Target, Hydrophobic surface binding protein A from Aspergillus: MLAKPLVTLLLATSASATRLQQRDAVTVLVDLYGIETDITALSTTLDSFDGTLNGAVNVEYAEIDLENGLNKAINDAIASDTFAAASSTRVTTSVTGLEPDILSILDKLVDNKAGFTSAGVVSIVLANLHSLQNLTDTLSVEIQAKVTATDKATIAAGTVGVDSAYASAIEAFS

Starting minibinder: MFTKKQKKELRKLVKEAMKEAGDKDYEAFNKIDWENINNYTLVLDLDSGGYFYIFDKDAELQLKFKVQ

The two are predicted to dock like this:
Amino acid sequence: MLAKPLVTLLLATSASATRLQQRDAVTVLVDLYGIETDITALSTTLDSFDGTLNGAVNVEYAEIDLENGLNKAINDAIASDTFAAASSTRVTTSVTGLEPDILSILDKLVDNKAGFTSAGVVSIVLANLHSLQNLTDTLSVEIQAKVTATDKATIAAGTVGVDSAYASAIEAFS
Amino acid sequence: MFTKKQKKELRKLVKEAMKEAGDKDYEAFNKIDWENINNYTLVLDLDSGGYFYIFDKDAELQLKFKVQ
């Protein structure tokens, strides 16, 4: 483990509960950064996908990691109180910043359809697209319940394009 | 809550950890009000690739680097 002395100090002091409302928003922000990491890993895996079953297993592991990240964010958003206005802005910026990256991985999945067909896993990719669509929409709804009215409108507007992209990808694999 | 002694140690350890991670954003490090670091939120997330974060009182990210 890198930075062991820092980690030791942080663990020794982690019992402080002085900023509960800000802590909820920071928890969700960290989850969103984790989702971005998962999207990047899936994107990188798709870039090297070779159309083999072994390659498809690697894509599946990256997709499962993304689903786990989405679920963690959903659970943390559900458990959160409403965000203060400044926190609402930060969360909203992070959510809208994920949208181009989601569109990109959906395009890469579609671009690799021939490879998934060769690997014999089209039905698995289709099921994954439905799961990711559901989790993405659920996360959007749960965050919308915690942000300001203005930020809710911003998030809802961005979801339109993301839902259209999911529908298009699902059709391509149907 | 960090004591005065812990704040000094924290500042030193964060700088050393940034260097170990190859993070060269020393401007961001220097902008942090280390004397009032208890007004910030520090997060150690070992589950998603092992990142350390510092957020200000308004949940604005000030510093992020890998610790795993």

All structures and binding outcomes here come from computer prediction, not measurement.

## Mutant 1

Problem: Claim: F52L+A59V is predicted to bind better than the reference (the best design so far, initially the starting one). Agree or disagree?

Solution: Disagree; it is predicted to be about equal, and the reference stays. In the binder's second strand, L52 keeps F52's contact with target L10 but loses target L6. Loop residue A59 rests against target S87, whereas V59 only grazes that area. The substitutions' separate effects are unknown.

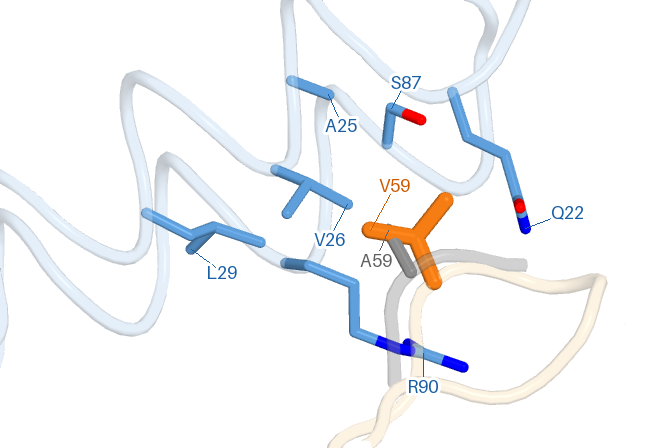
Close-up of A59V (old side chain gray, new orange) with target Q22, V26, L29, S87 and R90 (blue). These views use one predicted model apiece and draw its polar contacts as dashes; the description keeps to bonds found in a majority of the models.

## Mutant 2

Problem: Should S48H be considered a predicted downgrade from the reference?

Solution: No, a predicted upgrade, and it becomes the reference. Binder loop residue S48 hardly reaches target G34. H48 lies against target G34 and T37 and hydrogen-bonds to the G34 backbone and to D38. Its larger, polar ring probably bridges a gap that serine cannot.

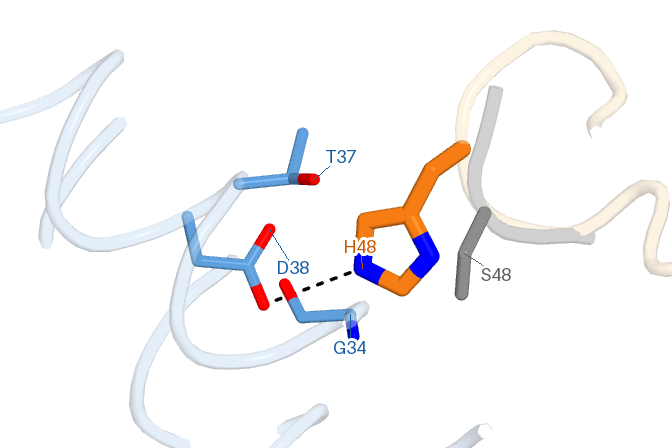
Close-up of S48H with target G34, T37 and D38.

## Mutant 3

Problem: Is predicted binding preserved, improved or reduced following M1N?

Solution: Preserved, and the reference is unchanged. The binder's terminal M1 makes a backbone hydrogen bond with target S14, while N1 merely brushes nearby residues. That bond appears dispensable.

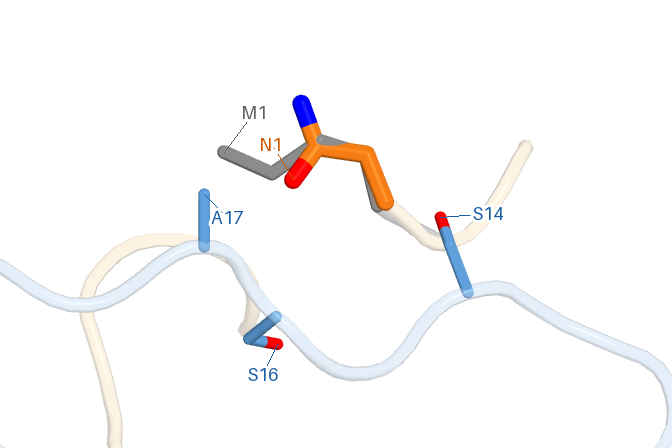
Close-up of M1N with target S14, S16 and A17.

## Mutant 4

Problem: I'm curious: does E60W leave the target bound more firmly in the prediction?

Solution: No, it is predicted to bind far less firmly and is discarded. Binder loop residue E60 lies against target R90 and forms a salt bridge with it. With W60, the complex cannot be placed reliably. Lost charge, added bulk or both may be responsible.

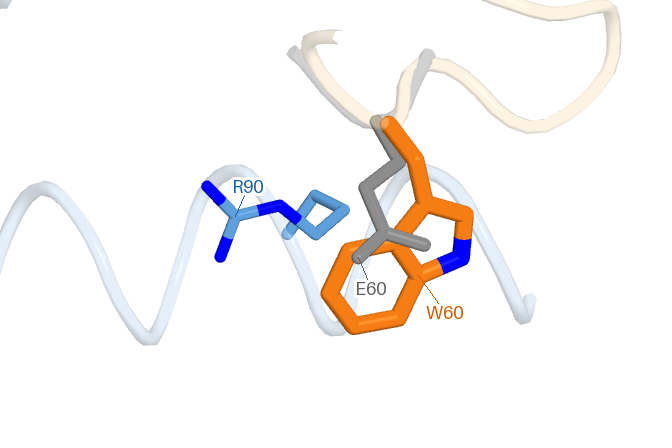
Close-up of E60W with target R90.

## Mutant 5

Problem: How should E60D rank against the reference in predicted binding?

Solution: Level with it, so E60 stays. D60 is shorter but keeps the contact and salt bridge with target R90. This suggests that negative charge matters more here than exact length.

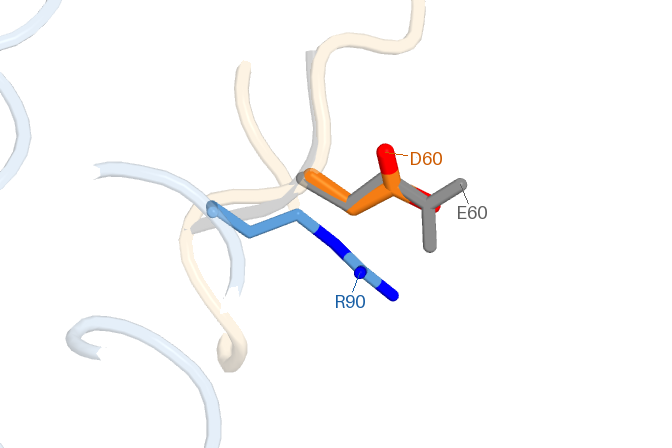
Close-up of E60D with target R90.

## Mutant 6

Problem: Claim: L13M is predicted to bind better than the reference. Agree or disagree?

Solution: Disagree; the prediction is about equal, and L13 stays. From the binder's helix, both side chains touch target P5, L6 and L9, although binder V14 loses target L6 in the mutant. This greasy patch seems to accept either similarly sized hydrophobic residue.

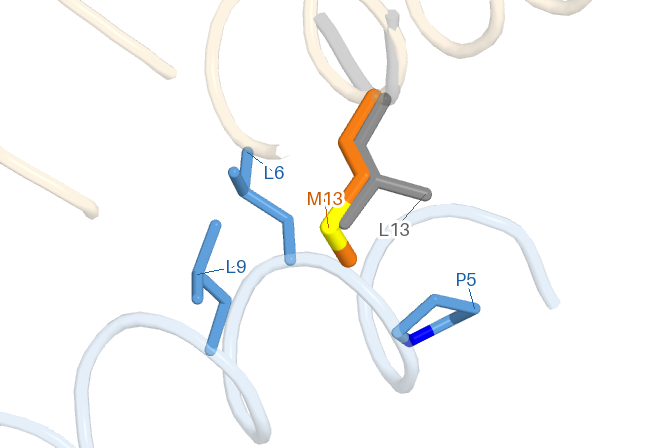
Close-up of L13M with target P5, L6 and L9.

## Mutant 7

Problem: We would like to know whether A59L is a predicted downgrade.

Solution: No, essentially a lateral move in the prediction, and it is not kept. L59 extends alanine's contact with target S87 to Q22, V26, L29 and R90, and binder D47 gains a salt bridge with target K72. However, binder H48, F55 and D58 lose target T37, V26 and A86, respectively. The gains and losses may cancel.

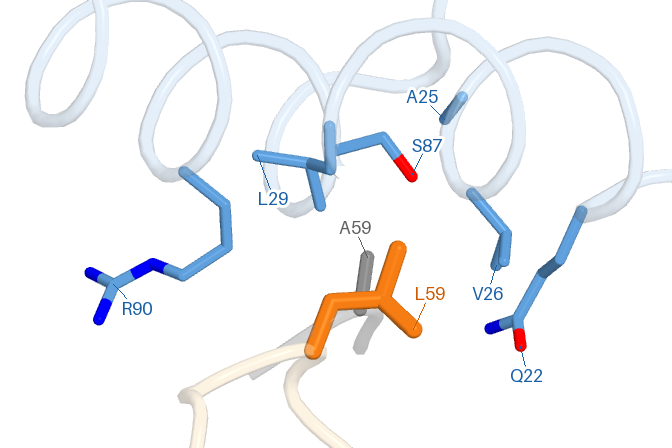
Close-up of A59L with target Q22, V26, L29, S87 and R90.

## Mutant 8

Problem: Does K64R preserve, improve or reduce predicted binding?

Solution: It improves predicted binding and joins S48H in the reference. In the binder's third strand, K64 only skims target Y33. R64 settles against that ring and hydrogen-bonds to target T37. Both side chains are positive, so the benefit probably comes from arginine's reach and its flat, hydrogen-bonding tip.

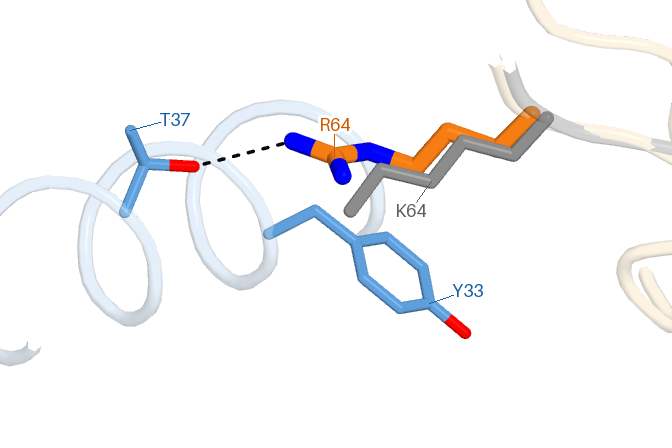
Close-up of K64R with target Y33 and T37.

## Mutant 9

Problem: I would appreciate your insight: is Y53L expected to hold the target more firmly than the reference does?

Solution: No, it is expected to hold less firmly and is dropped. Y53, in the binder's second strand, touches target V30 and Y33, while L53 keeps only V30. Leucine is hydrophobic but apparently too short to span both.

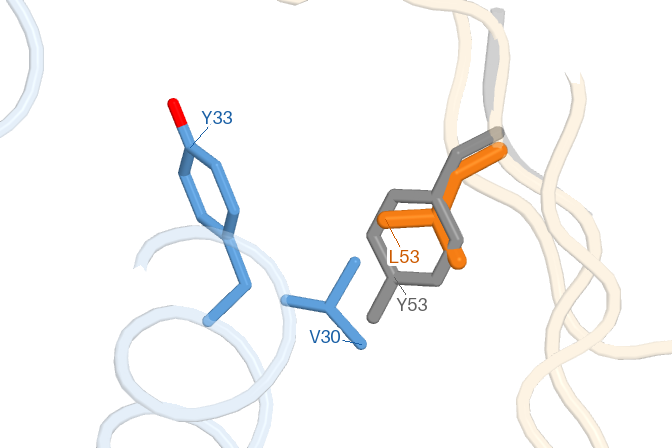
Close-up of Y53L with target V30 and Y33.

## Mutant 10

Problem: Where does V43A rank against the reference in predicted binding?

Solution: Level with it, so V43 stays. Trimming this residue in the binder's first strand leaves only a faint touch on target V30. Elsewhere, binder E20 gains a hydrogen bond to the target A3 backbone, while binder Q6 and E9 lose target L9. Valine's contact with V30 appears nonessential.

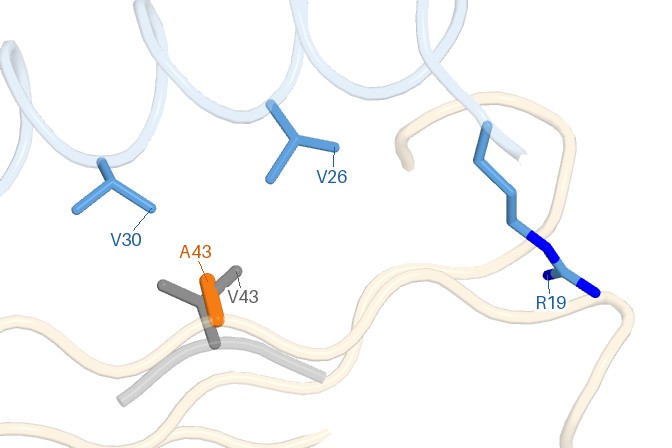
Close-up of V43A with target R19, V26 and V30.

## Mutant 11

Problem: Claim: Y53M is predicted to be a better binder than the reference. Agree or disagree?

Solution: Disagree; it is predicted to bind worse, and Y53 stays. Like leucine, M53 keeps target V30 but loses target Y33. Binder T41 also loses its hydrogen bond to target Q22, and new contacts from binder Y51 and R64 do not compensate. Both replacements suggest that the tyrosine ring matters.

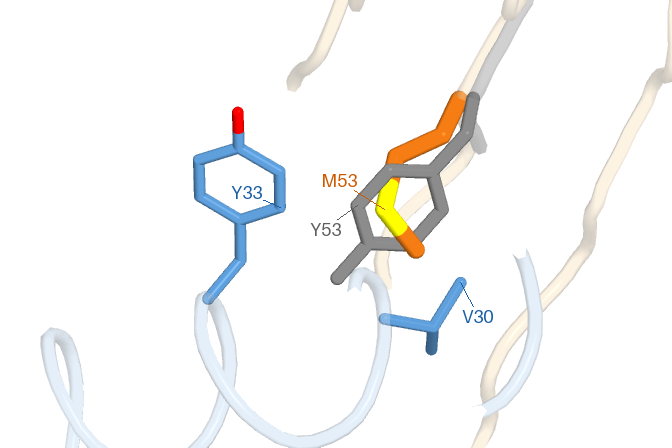
Close-up of Y53M with target V30 and Y33.

## Mutant 12

Problem: Should L42V count as a downgrade in predicted binding?

Solution: No, it is a predicted upgrade and is carried forward. Both residues touch target L10 from the binder's first strand, and binder V43 loses target V30, so the contacts do not explain the gain. Valine's general preference for strands may contribute.

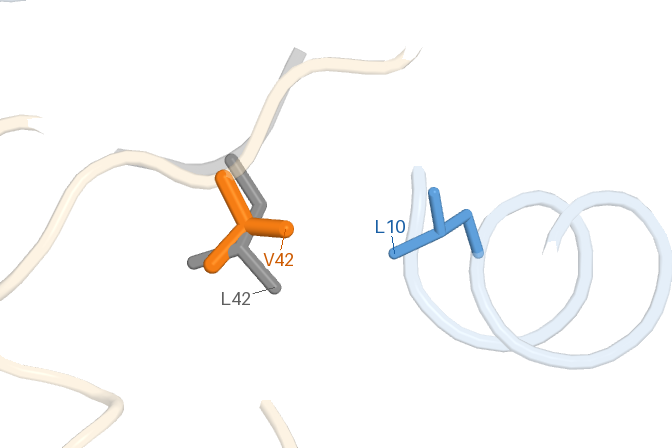
Close-up of L42V with target L10.

## Mutant 13

Problem: Following L10Y in the binder, is predicted binding preserved, improved or reduced?

Solution: Reduced, so leucine stays. Y10 still touches target L9 from the helix, and binder V43 regains target V30. But binder F2 loses target L10, and binder Q6 and E9 lose target L9. The bulkier ring may unsettle the helix's fit, though those L9 contacts also vanish in V43A without a predicted cost.

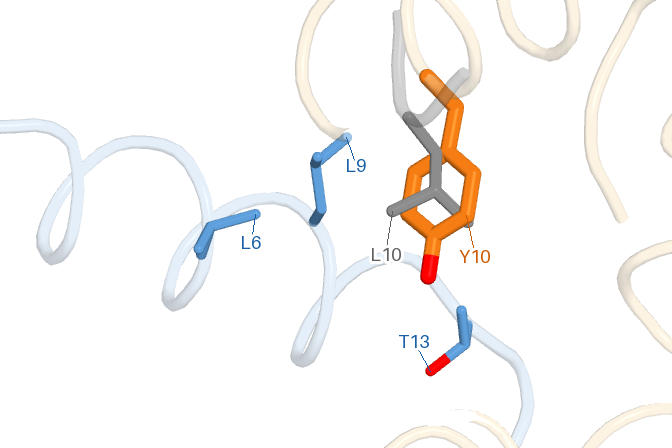
Close-up of binder L10Y with target L6, L9 and T13.

## Mutant 14

Problem: I wonder whether Y40W+T41D is predicted to grip the target more firmly than the reference does.

Solution: Yes, the predicted grip is firmer, and both substitutions are kept. Binder loop position 40 makes no lasting target contact with either ring. In the first strand, D41 keeps T41's contact with target V26 but loses its hydrogen bond to Q22. Binder V14, F52 and F55 gain target L6, L10 and Y33, respectively. This suggests better hydrophobic seating, but neither substitution can be credited alone.

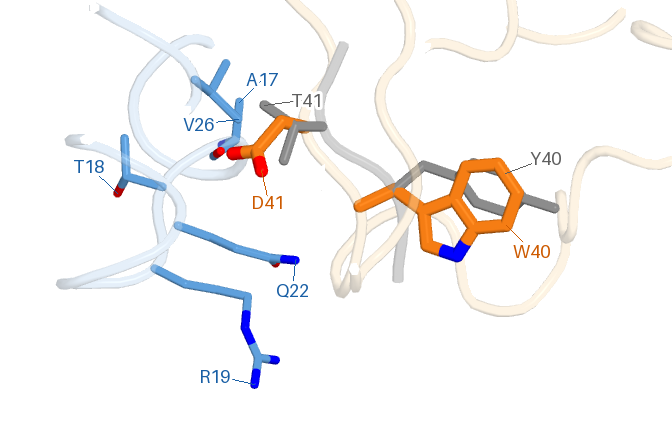
Close-up of Y40W+T41D with target A17, T18, R19, Q22 and V26.

## Mutant 15

Problem: How should D58H be ranked against the reference in predicted binding?

Solution: Below it, so D58 stays. This binder loop residue rests against target A86, whereas H58 only brushes Q22, A86, S87 and R90. A small acidic side chain may better suit the neighborhood of positively charged R90, although D58 shows no salt bridge.

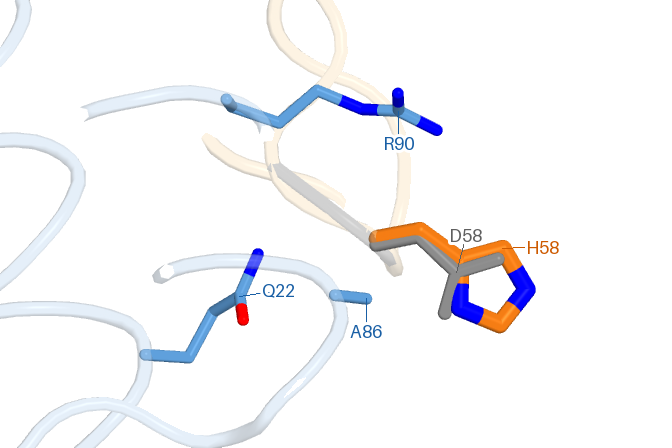
Close-up of D58H with target Q22, A86 and R90.

## What the predictions favor

The best design carries Y40W+T41D+L42V+S48H+K64R and is predicted to bind far better than the starting one, with a confidently modelled interface.

Final sequence: MFTKKQKKELRKLVKEAMKEAGDKDYEAFNKIDWENINNWDVVLDLDHGGYFYIFDKDAELQLRFKVQ

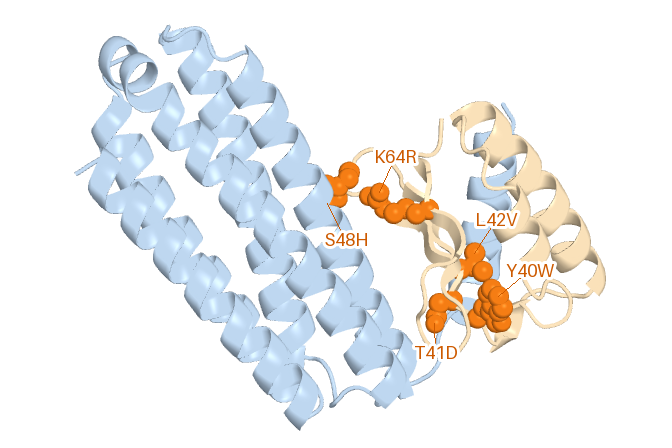
The whole final complex, with the target pale blue, the binder pale orange and side chains that differ from the start as orange spheres.

The predictions favor hydrophobic cover for two helical patches of the target. Binder F2, L10, L13, V14, V42, L44 and F52 meet the stretch from target P5 to T13. Binder Y53, F55 and L61 cover the patch formed by target V26, L29, V30 and Y33.

Around these patches, they favor polar side chains that reach a partner: binder H48 for target G34 and D38, R64 for target Y33 and T37, and either acid at position 60 for target R90. Binder W40 and D41 are supported only as a pair.

Extra bulk at binder position 59 brings no predicted gain. The substitutions to avoid are leucine or methionine at 53, tyrosine at 10, histidine at 58 and, above all, tryptophan at 60.